The target is a DUF6894 domain-containing protein from Aureimonas.

Target sequence: MRYYFNQIKGDGVVLDHEGSEHPDLAAALTEAVDAAREIMAVAVRSGWDISHEAFEVLDETHQVLARVPFSTVLSQREPSTKL

Starting nanobody, numbered sequentially along the chain: QVQLVESGGGPVEAGGSLRLSCAASGRGFDRYDVAWFRQAPGKEREFLSVLMHDGSPGSIADSVKGRFTMSRDPAKITVYLQMNGLKPEDTAVYYCAANRADEINVPRDPDSYDDWGQGTQVTVSS

Every structure and every effect on binding described here was computed, and none was measured in an experiment.

## N105G in CDR3

The nanobody's Asn105 packed against the target's Arg67 and shared a backbone-to-backbone hydrogen bond with it. Swapped for glycine, it gave a variant predicted to bind better than the starting design, and N105G was carried forward.

Gly105 gave up the packing but kept the hydrogen bond, which needs no side chain. Glycine's small size and flexibility may have let the loop lie more comfortably against the target's strand.

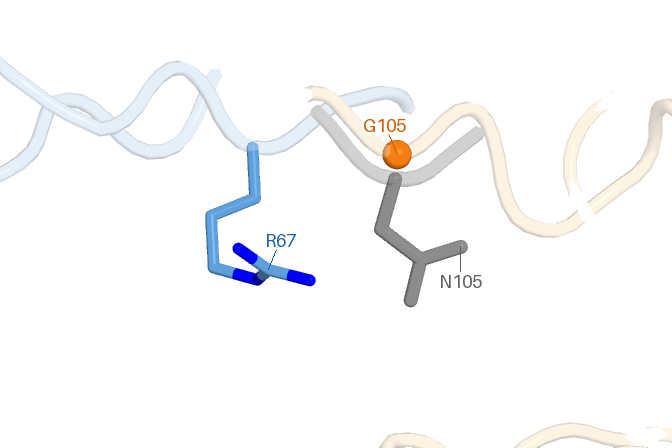
N105G beside the target's Arg67, with the old side chain in gray, the new residue in orange and the target in blue. Dashes in these pictures mark polar contacts in a single prediction; a bond that most other predictions lack is treated as absent in the text.

## E103G in CDR3

The binder's Glu103 made a hydrogen bond involving backbone with the target's Arg67. The E103G variant was expected to lose affinity relative to the best design so far, and it was set aside.

Gly103 only grazed the target's Arg67, Pro69 and Thr72. The binder's Arg100 also lost its bond to Arg67, and its Ile104 moved from Thr72 to Val68. Although new contacts formed elsewhere, a second glycine may have left the loop too loose.

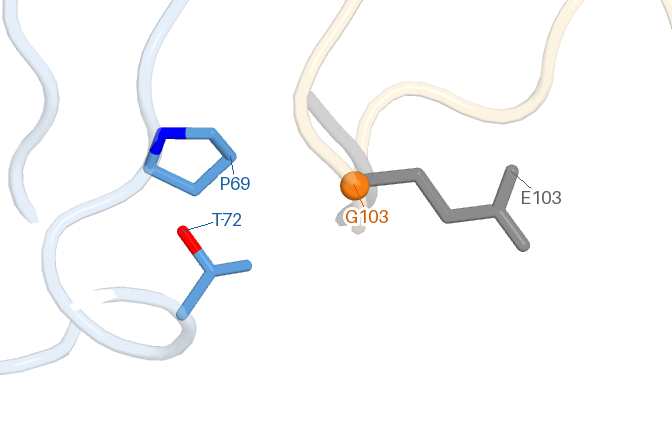
E103G with the target's Pro69 and Thr72.

## A101L in CDR3

The binder's Ala101 hydrogen-bonded to the target's Arg67 through its backbone. In the predictions, the binder bearing A101L underperformed the best design so far.

Leu101 kept that bond and added packing against Arg67, but the binder's Ile104 again traded the target's Thr72 for Val68. The larger side chain probably nudged the loop out of its preferred position, at a cost the extra contact did not repay.

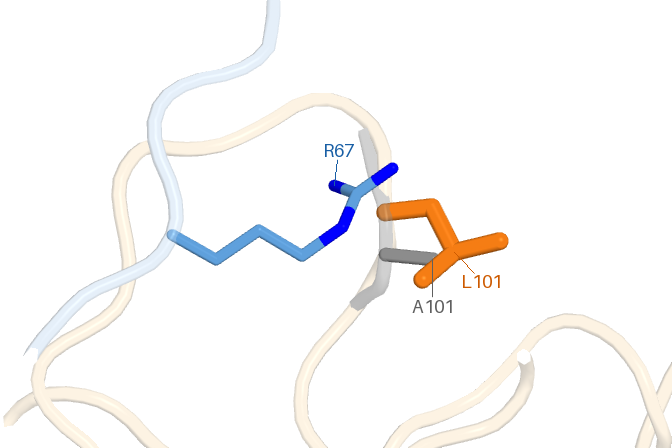
A101L next to the target's Arg67.

## M52W in CDR2

The binder's Met52 rested against the target's Val64. With tryptophan in its place, the variant was predicted to perform worse than the best design so far.

Trp52 packed on both Val64 and Arg67. However, the salt bridge from the binder's Asp33 to Arg67 disappeared, as did the hydrogen bond from its Ser56 to the target's Glu56. The rigid ring seems to have disturbed these polar pairings, outweighing the relief of separating the binder's Asp54 from the like-charged Glu56.

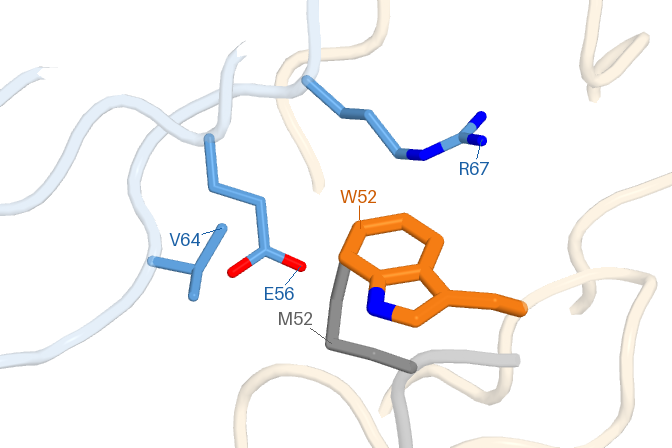
M52W among the target's Glu56, Val64 and Arg67.

## S56T/R100S in CDR2 and CDR3

The binder's Ser56 hydrogen-bonded to the target's Glu56, while the backbone of its Arg100 bonded to the target's Arg67. Put simply, S56T/R100S made the modelled binder stick more tightly, and both mutations were kept.

Both hydrogen bonds survived, and Thr56, with its extra methyl group, also packed against Glu56. Ser100 removed a positive charge from the neighborhood of Arg67. Either could have helped, but this variant could not separate them.

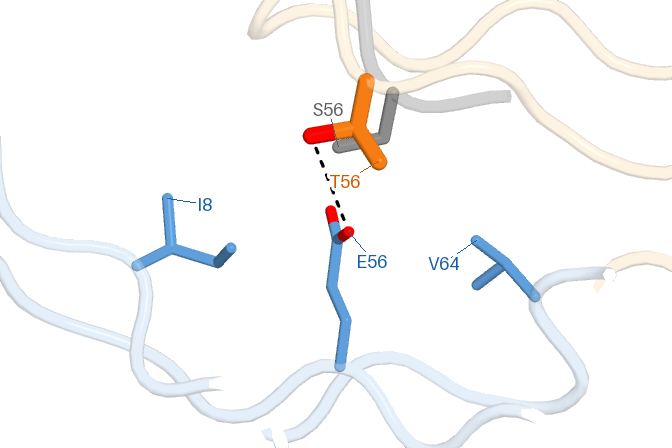
The S56T mutation with the target's Ile8, Glu56 and Val64.

## P107F in CDR3

The binder's Pro107 made only glancing contact with the target's Val64, Leu65 and Ala66. Predicted binding by the P107F variant far surpassed that of the best design so far, so it became the new reference.

Phe107 packed along all three residues and Arg67, and formed a backbone-to-backbone hydrogen bond with Leu65. The binder's Gly58 gained a similar bond with Val64, while its Met52 and Thr56 lost their packing. Proline lacks a backbone NH, so phenylalanine probably offered two advantages: a backbone better able to pair with the strand, and a ring to cover a largely nonpolar patch.

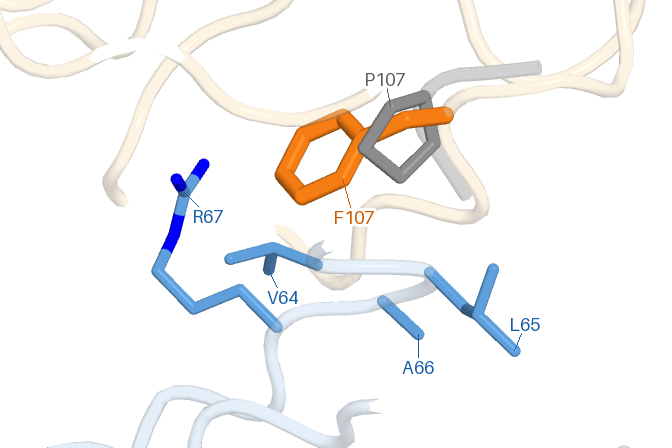
P107F along the target's Val64, Leu65, Ala66 and Arg67.

## G105F in CDR3

The binder's Gly105 held the target's Arg67 through a backbone-to-backbone hydrogen bond. Changing it to phenylalanine gave a variant expected to bind far worse than the best design so far.

Phe105 preserved the bond, but its ring found nothing to pack on, and the binder's Gly58 lost its bond to the target's Val64. The likely problem was too little room for a large side chain, or a backbone shape that suited glycine.

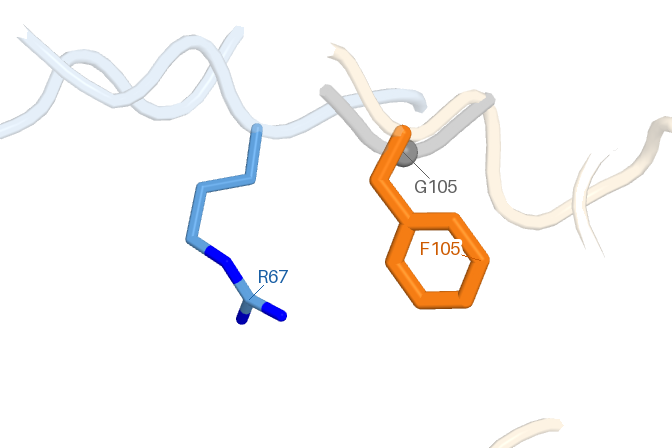
G105F beside the target's Arg67.

## S100R in CDR3

In the best design so far, the binder's Ser100 only brushed the target's Arg67. The S100R variant, which restored the original residue, was expected to keep about the same affinity, and serine stayed.

Arg100 made no lasting contact with the target. Position 100 therefore seemed to matter little. That hints that Thr56 drove the earlier paired gain, although Phe107 had since changed the interface.

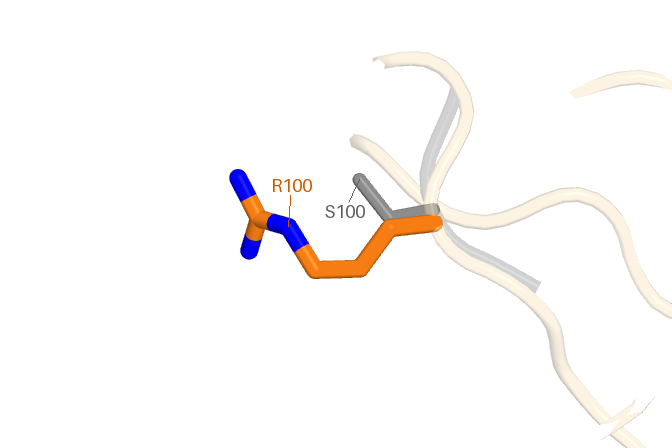
S100R, with no target residue near enough to be drawn.

## G105L in CDR3

Leucine replaced the binder's Gly105, the backbone partner of the target's Arg67. The binder bearing G105L underperformed the best design so far by a wide computed margin.

The backbone bond held, but the surroundings rearranged. Arg67 traded its salt bridge with the binder's Asp33 for one with Asp54, and the binder's Gly58 and Ser59 lost contacts with the target's Val64 and Gln63. New contacts elsewhere did not compensate, suggesting that a nonaromatic side chain could crowd this spot too.

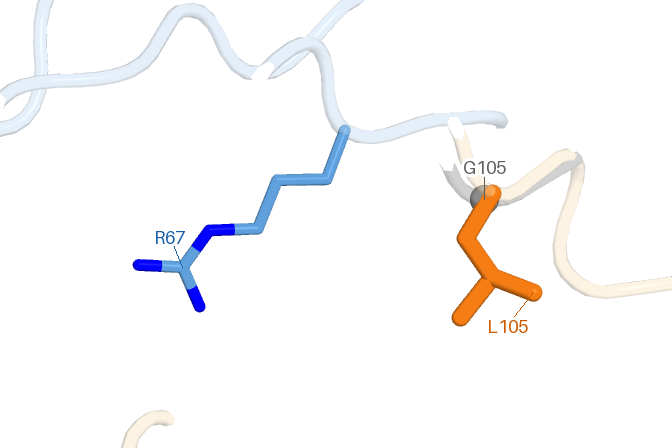
G105L with the target's Arg67.

## G105Y in CDR3

This variant put tyrosine at the binder's position 105, where glycine paired with the backbone of the target's Arg67. It was predicted to perform far worse than the best design so far.

This time the backbone bond broke and the nanobody shifted on the target. Tyr105 merely skimmed the target's Leu65, Ala66 and Lys82, while the binder's Ile104 and Val106 reached the helix residues Leu29 and Leu25. The salt bridge from the binder's Asp33 was lost as well. Apparently the original arrangement could not accommodate tyrosine.

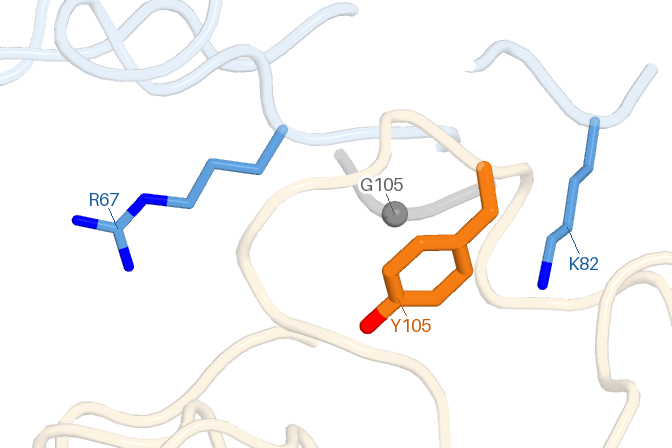
G105Y with the target's Arg67 and Lys82.

## R108S in CDR3

The binder's Arg108 hydrogen-bonded to Gln63, in the target loop leading into the strand. According to the model, R108S made the binder stick less tightly than the best design so far.

Ser108 had no stable contact with the target, and backbone pairing with the target's Val64 passed from the binder's Gly58 to Ser59. Serine can form hydrogen bonds, but it was probably too short to reach Gln63.

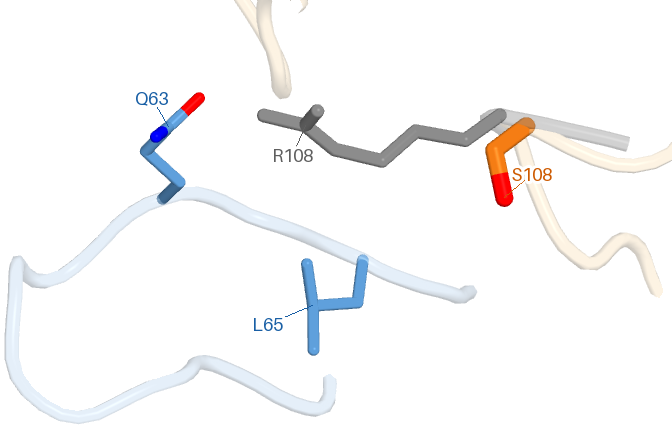
R108S near the target's Gln63 and Leu65.

## G58R in CDR2

The binder's Gly58 shared a backbone-to-backbone hydrogen bond with the target's Val64. Computed binding by the G58R variant trailed that of the best design so far.

Arg58 lost the bond and made only slight contact with Gln63 and Val64. Next door, the binder's Ser59 exchanged packing on Gln63 for a hydrogen bond. The long, charged side chain found no partner and may have hindered the close approach that glycine allowed.

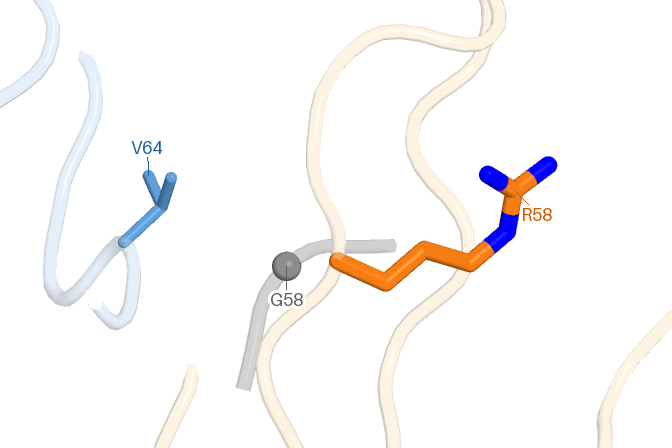
G58R next to the target's Val64.

## F107N in CDR3

The binder's Phe107 covered the target from Val64 to Arg67 and paired with the backbone of Leu65. The F107N variant was predicted to bind worse than the best design so far.

Asn107 kept the backbone pairing and added a hydrogen bond to the backbone of Val64, but packed only on Leu65. Hydrogen bonds alone thus seemed unable to replace the ring, which suggests that broad nonpolar coverage was part of phenylalanine's advantage over proline.

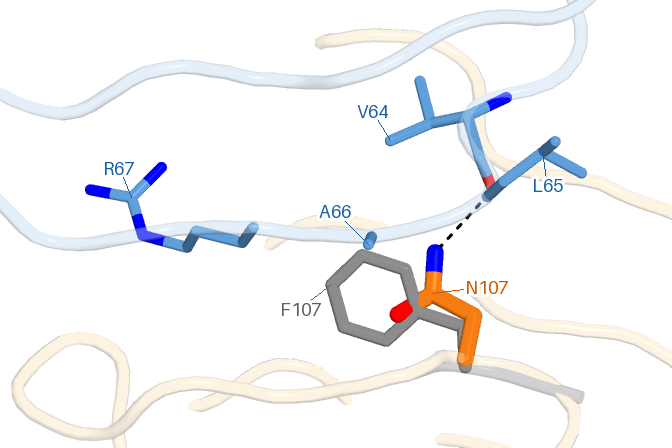
F107N along the target's Val64, Leu65, Ala66 and Arg67.

## E103K/G105L in CDR3

The binder's Glu103 by now only grazed the target's Arg67, Pro69 and Thr72, while its Gly105 paired with the backbone of Arg67. The E103K/G105L variant was expected to lose a great deal of affinity relative to the best design so far.

Lys103 stayed just as peripheral, and Leu105 kept the backbone bond. The binder's Gly58 and Ser59 lost the same contacts as with G105L alone. Leucine had already been very costly by itself, so it could account for this result, leaving the effect of the charge reversal unclear.

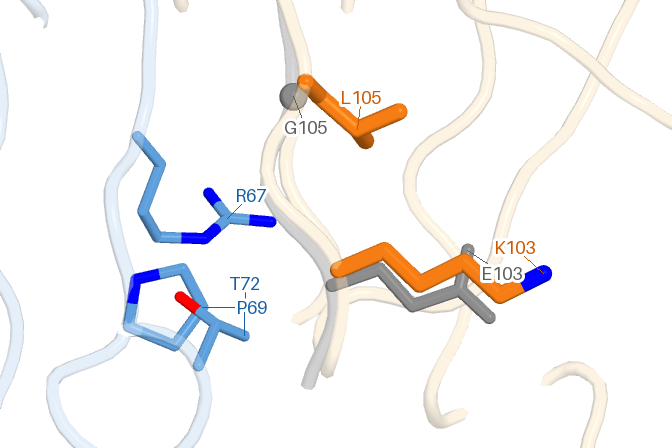
E103K/G105L with the target's Arg67, Pro69 and Thr72.

## S59T in CDR2

The binder's Ser59 packed on the target's Gln63 and hydrogen-bonded to the backbone of Val64. In the predictions, the binder bearing S59T performed like the best design so far, and serine was retained.

Thr59 hydrogen-bonded to Gln63, packed on Gln63 and Leu65, and took over backbone pairing with Val64 from the binder's Gly58. This looked like an even trade, with room for one extra methyl group but no clear reward.

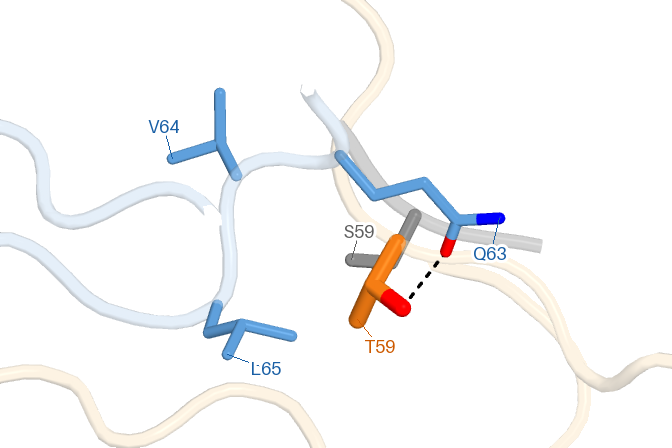
S59T with the target's Gln63, Val64 and Leu65.

## S59H in CDR2

Histidine replaced the binder's Ser59, which sat against the target's Gln63 and bonded to Val64. The variant was predicted to perform worse than the best design so far.

His59 made the same kinds of contact as threonine, and the binder's Gly58 again lost its bond. The difference was that the binder's Arg108 also let go of Gln63. The larger ring may have crowded out that pairing.

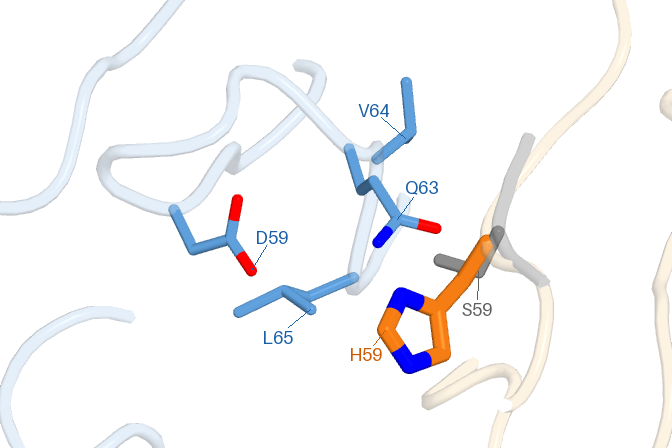
S59H among the target's Asp59, Gln63, Val64 and Leu65.

## S59M in CDR2

S59M exchanged the binder's small, polar Ser59, beside the target's Gln63 and Val64, for a long, nonpolar residue. In the model, this made the binder stick less tightly than the best design so far.

Met59 packed on Gln63 and Leu65 but made no hydrogen bond. The bonds from the binder's Gly58 to Val64 and Arg108 to Gln63 both disappeared. Extra packing apparently could not make up for the disrupted polar contacts.

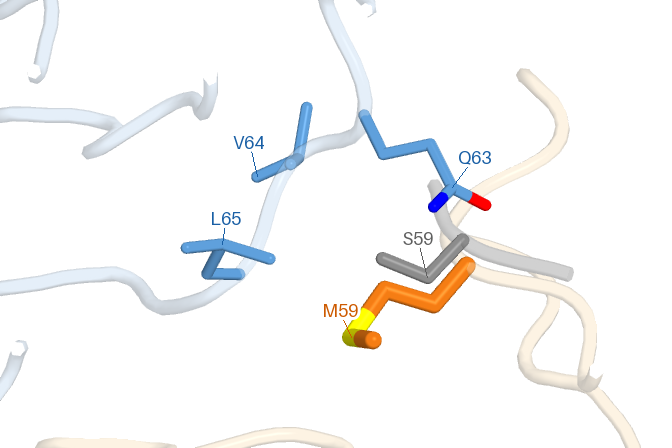
S59M with the target's Gln63, Val64 and Leu65.

## S59W/D102T in CDR2 and CDR3

The binder's Ser59 contacted the target's Gln63 and Val64, whereas its Asp102 lay at the fringe, near Pro69, Ser71 and Thr72. Predicted binding by the S59W/D102T variant trailed far behind that of the best design so far.

Trp59 packed on Gln63 and Leu65, the binder's Gly58 and Arg108 lost their hydrogen bonds, and Thr102 remained at the fringe. Bulk at position 59 would fit the histidine and methionine results, but neither mutation was tried alone.

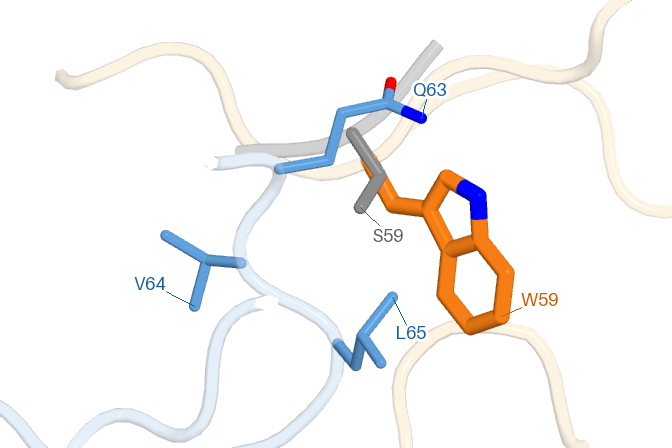
The S59W mutation with the target's Gln63, Val64 and Leu65.

## What the predictions favor

The best design overall carried S56T/R100S/N105G/P107F. It was predicted to bind far better than the starting nanobody, with a confidently modelled interface.

Its sequence: QVQLVESGGGPVEAGGSLRLSCAASGRGFDRYDVAWFRQAPGKEREFLSVLMHDGTPGSIADSVKGRFTMSRDPAKITVYLQMNGLKPEDTAVYYCAANSADEIGVFRDPDSYDDWGQGTQVTVSS

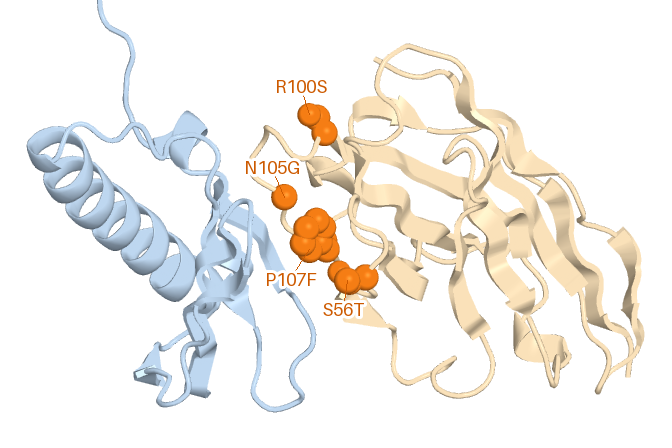
The final complex, with the target in pale blue, the binder in pale orange and the side chains that differ from the start as orange spheres.

The predictions favor a binder that follows the target from Gln63 to Arg67, pairing with its backbone and covering its nonpolar surface. In CDR3, that means a broad hydrophobic side chain such as phenylalanine at 107, glycine at 105 against the target's Arg67, and a long hydrogen-bond donor such as arginine at 108 to reach Gln63. Alanine suits 101, where the backbone bonds to Arg67, while Ile104 rests on the target's Thr72. Position 100 accepts serine or arginine.

Outside CDR3, the favored design uses Asp33 for a salt bridge to the target's Arg67, and the backbone of framework Ile60 to bond with Gln63. Glycine at 58 and serine or threonine at 59 keep CDR2 close to the target's Val64.

The predictions argue most strongly against bulky residues at the binder's position 105. They also disfavor proline or asparagine at 107, serine at 108, glycine at 103, and the larger side chains tried at 52, 58, 59 and 101. Added bulk paid off at 107, where it covered a barely used surface, but elsewhere it tended to displace contacts the binder already had.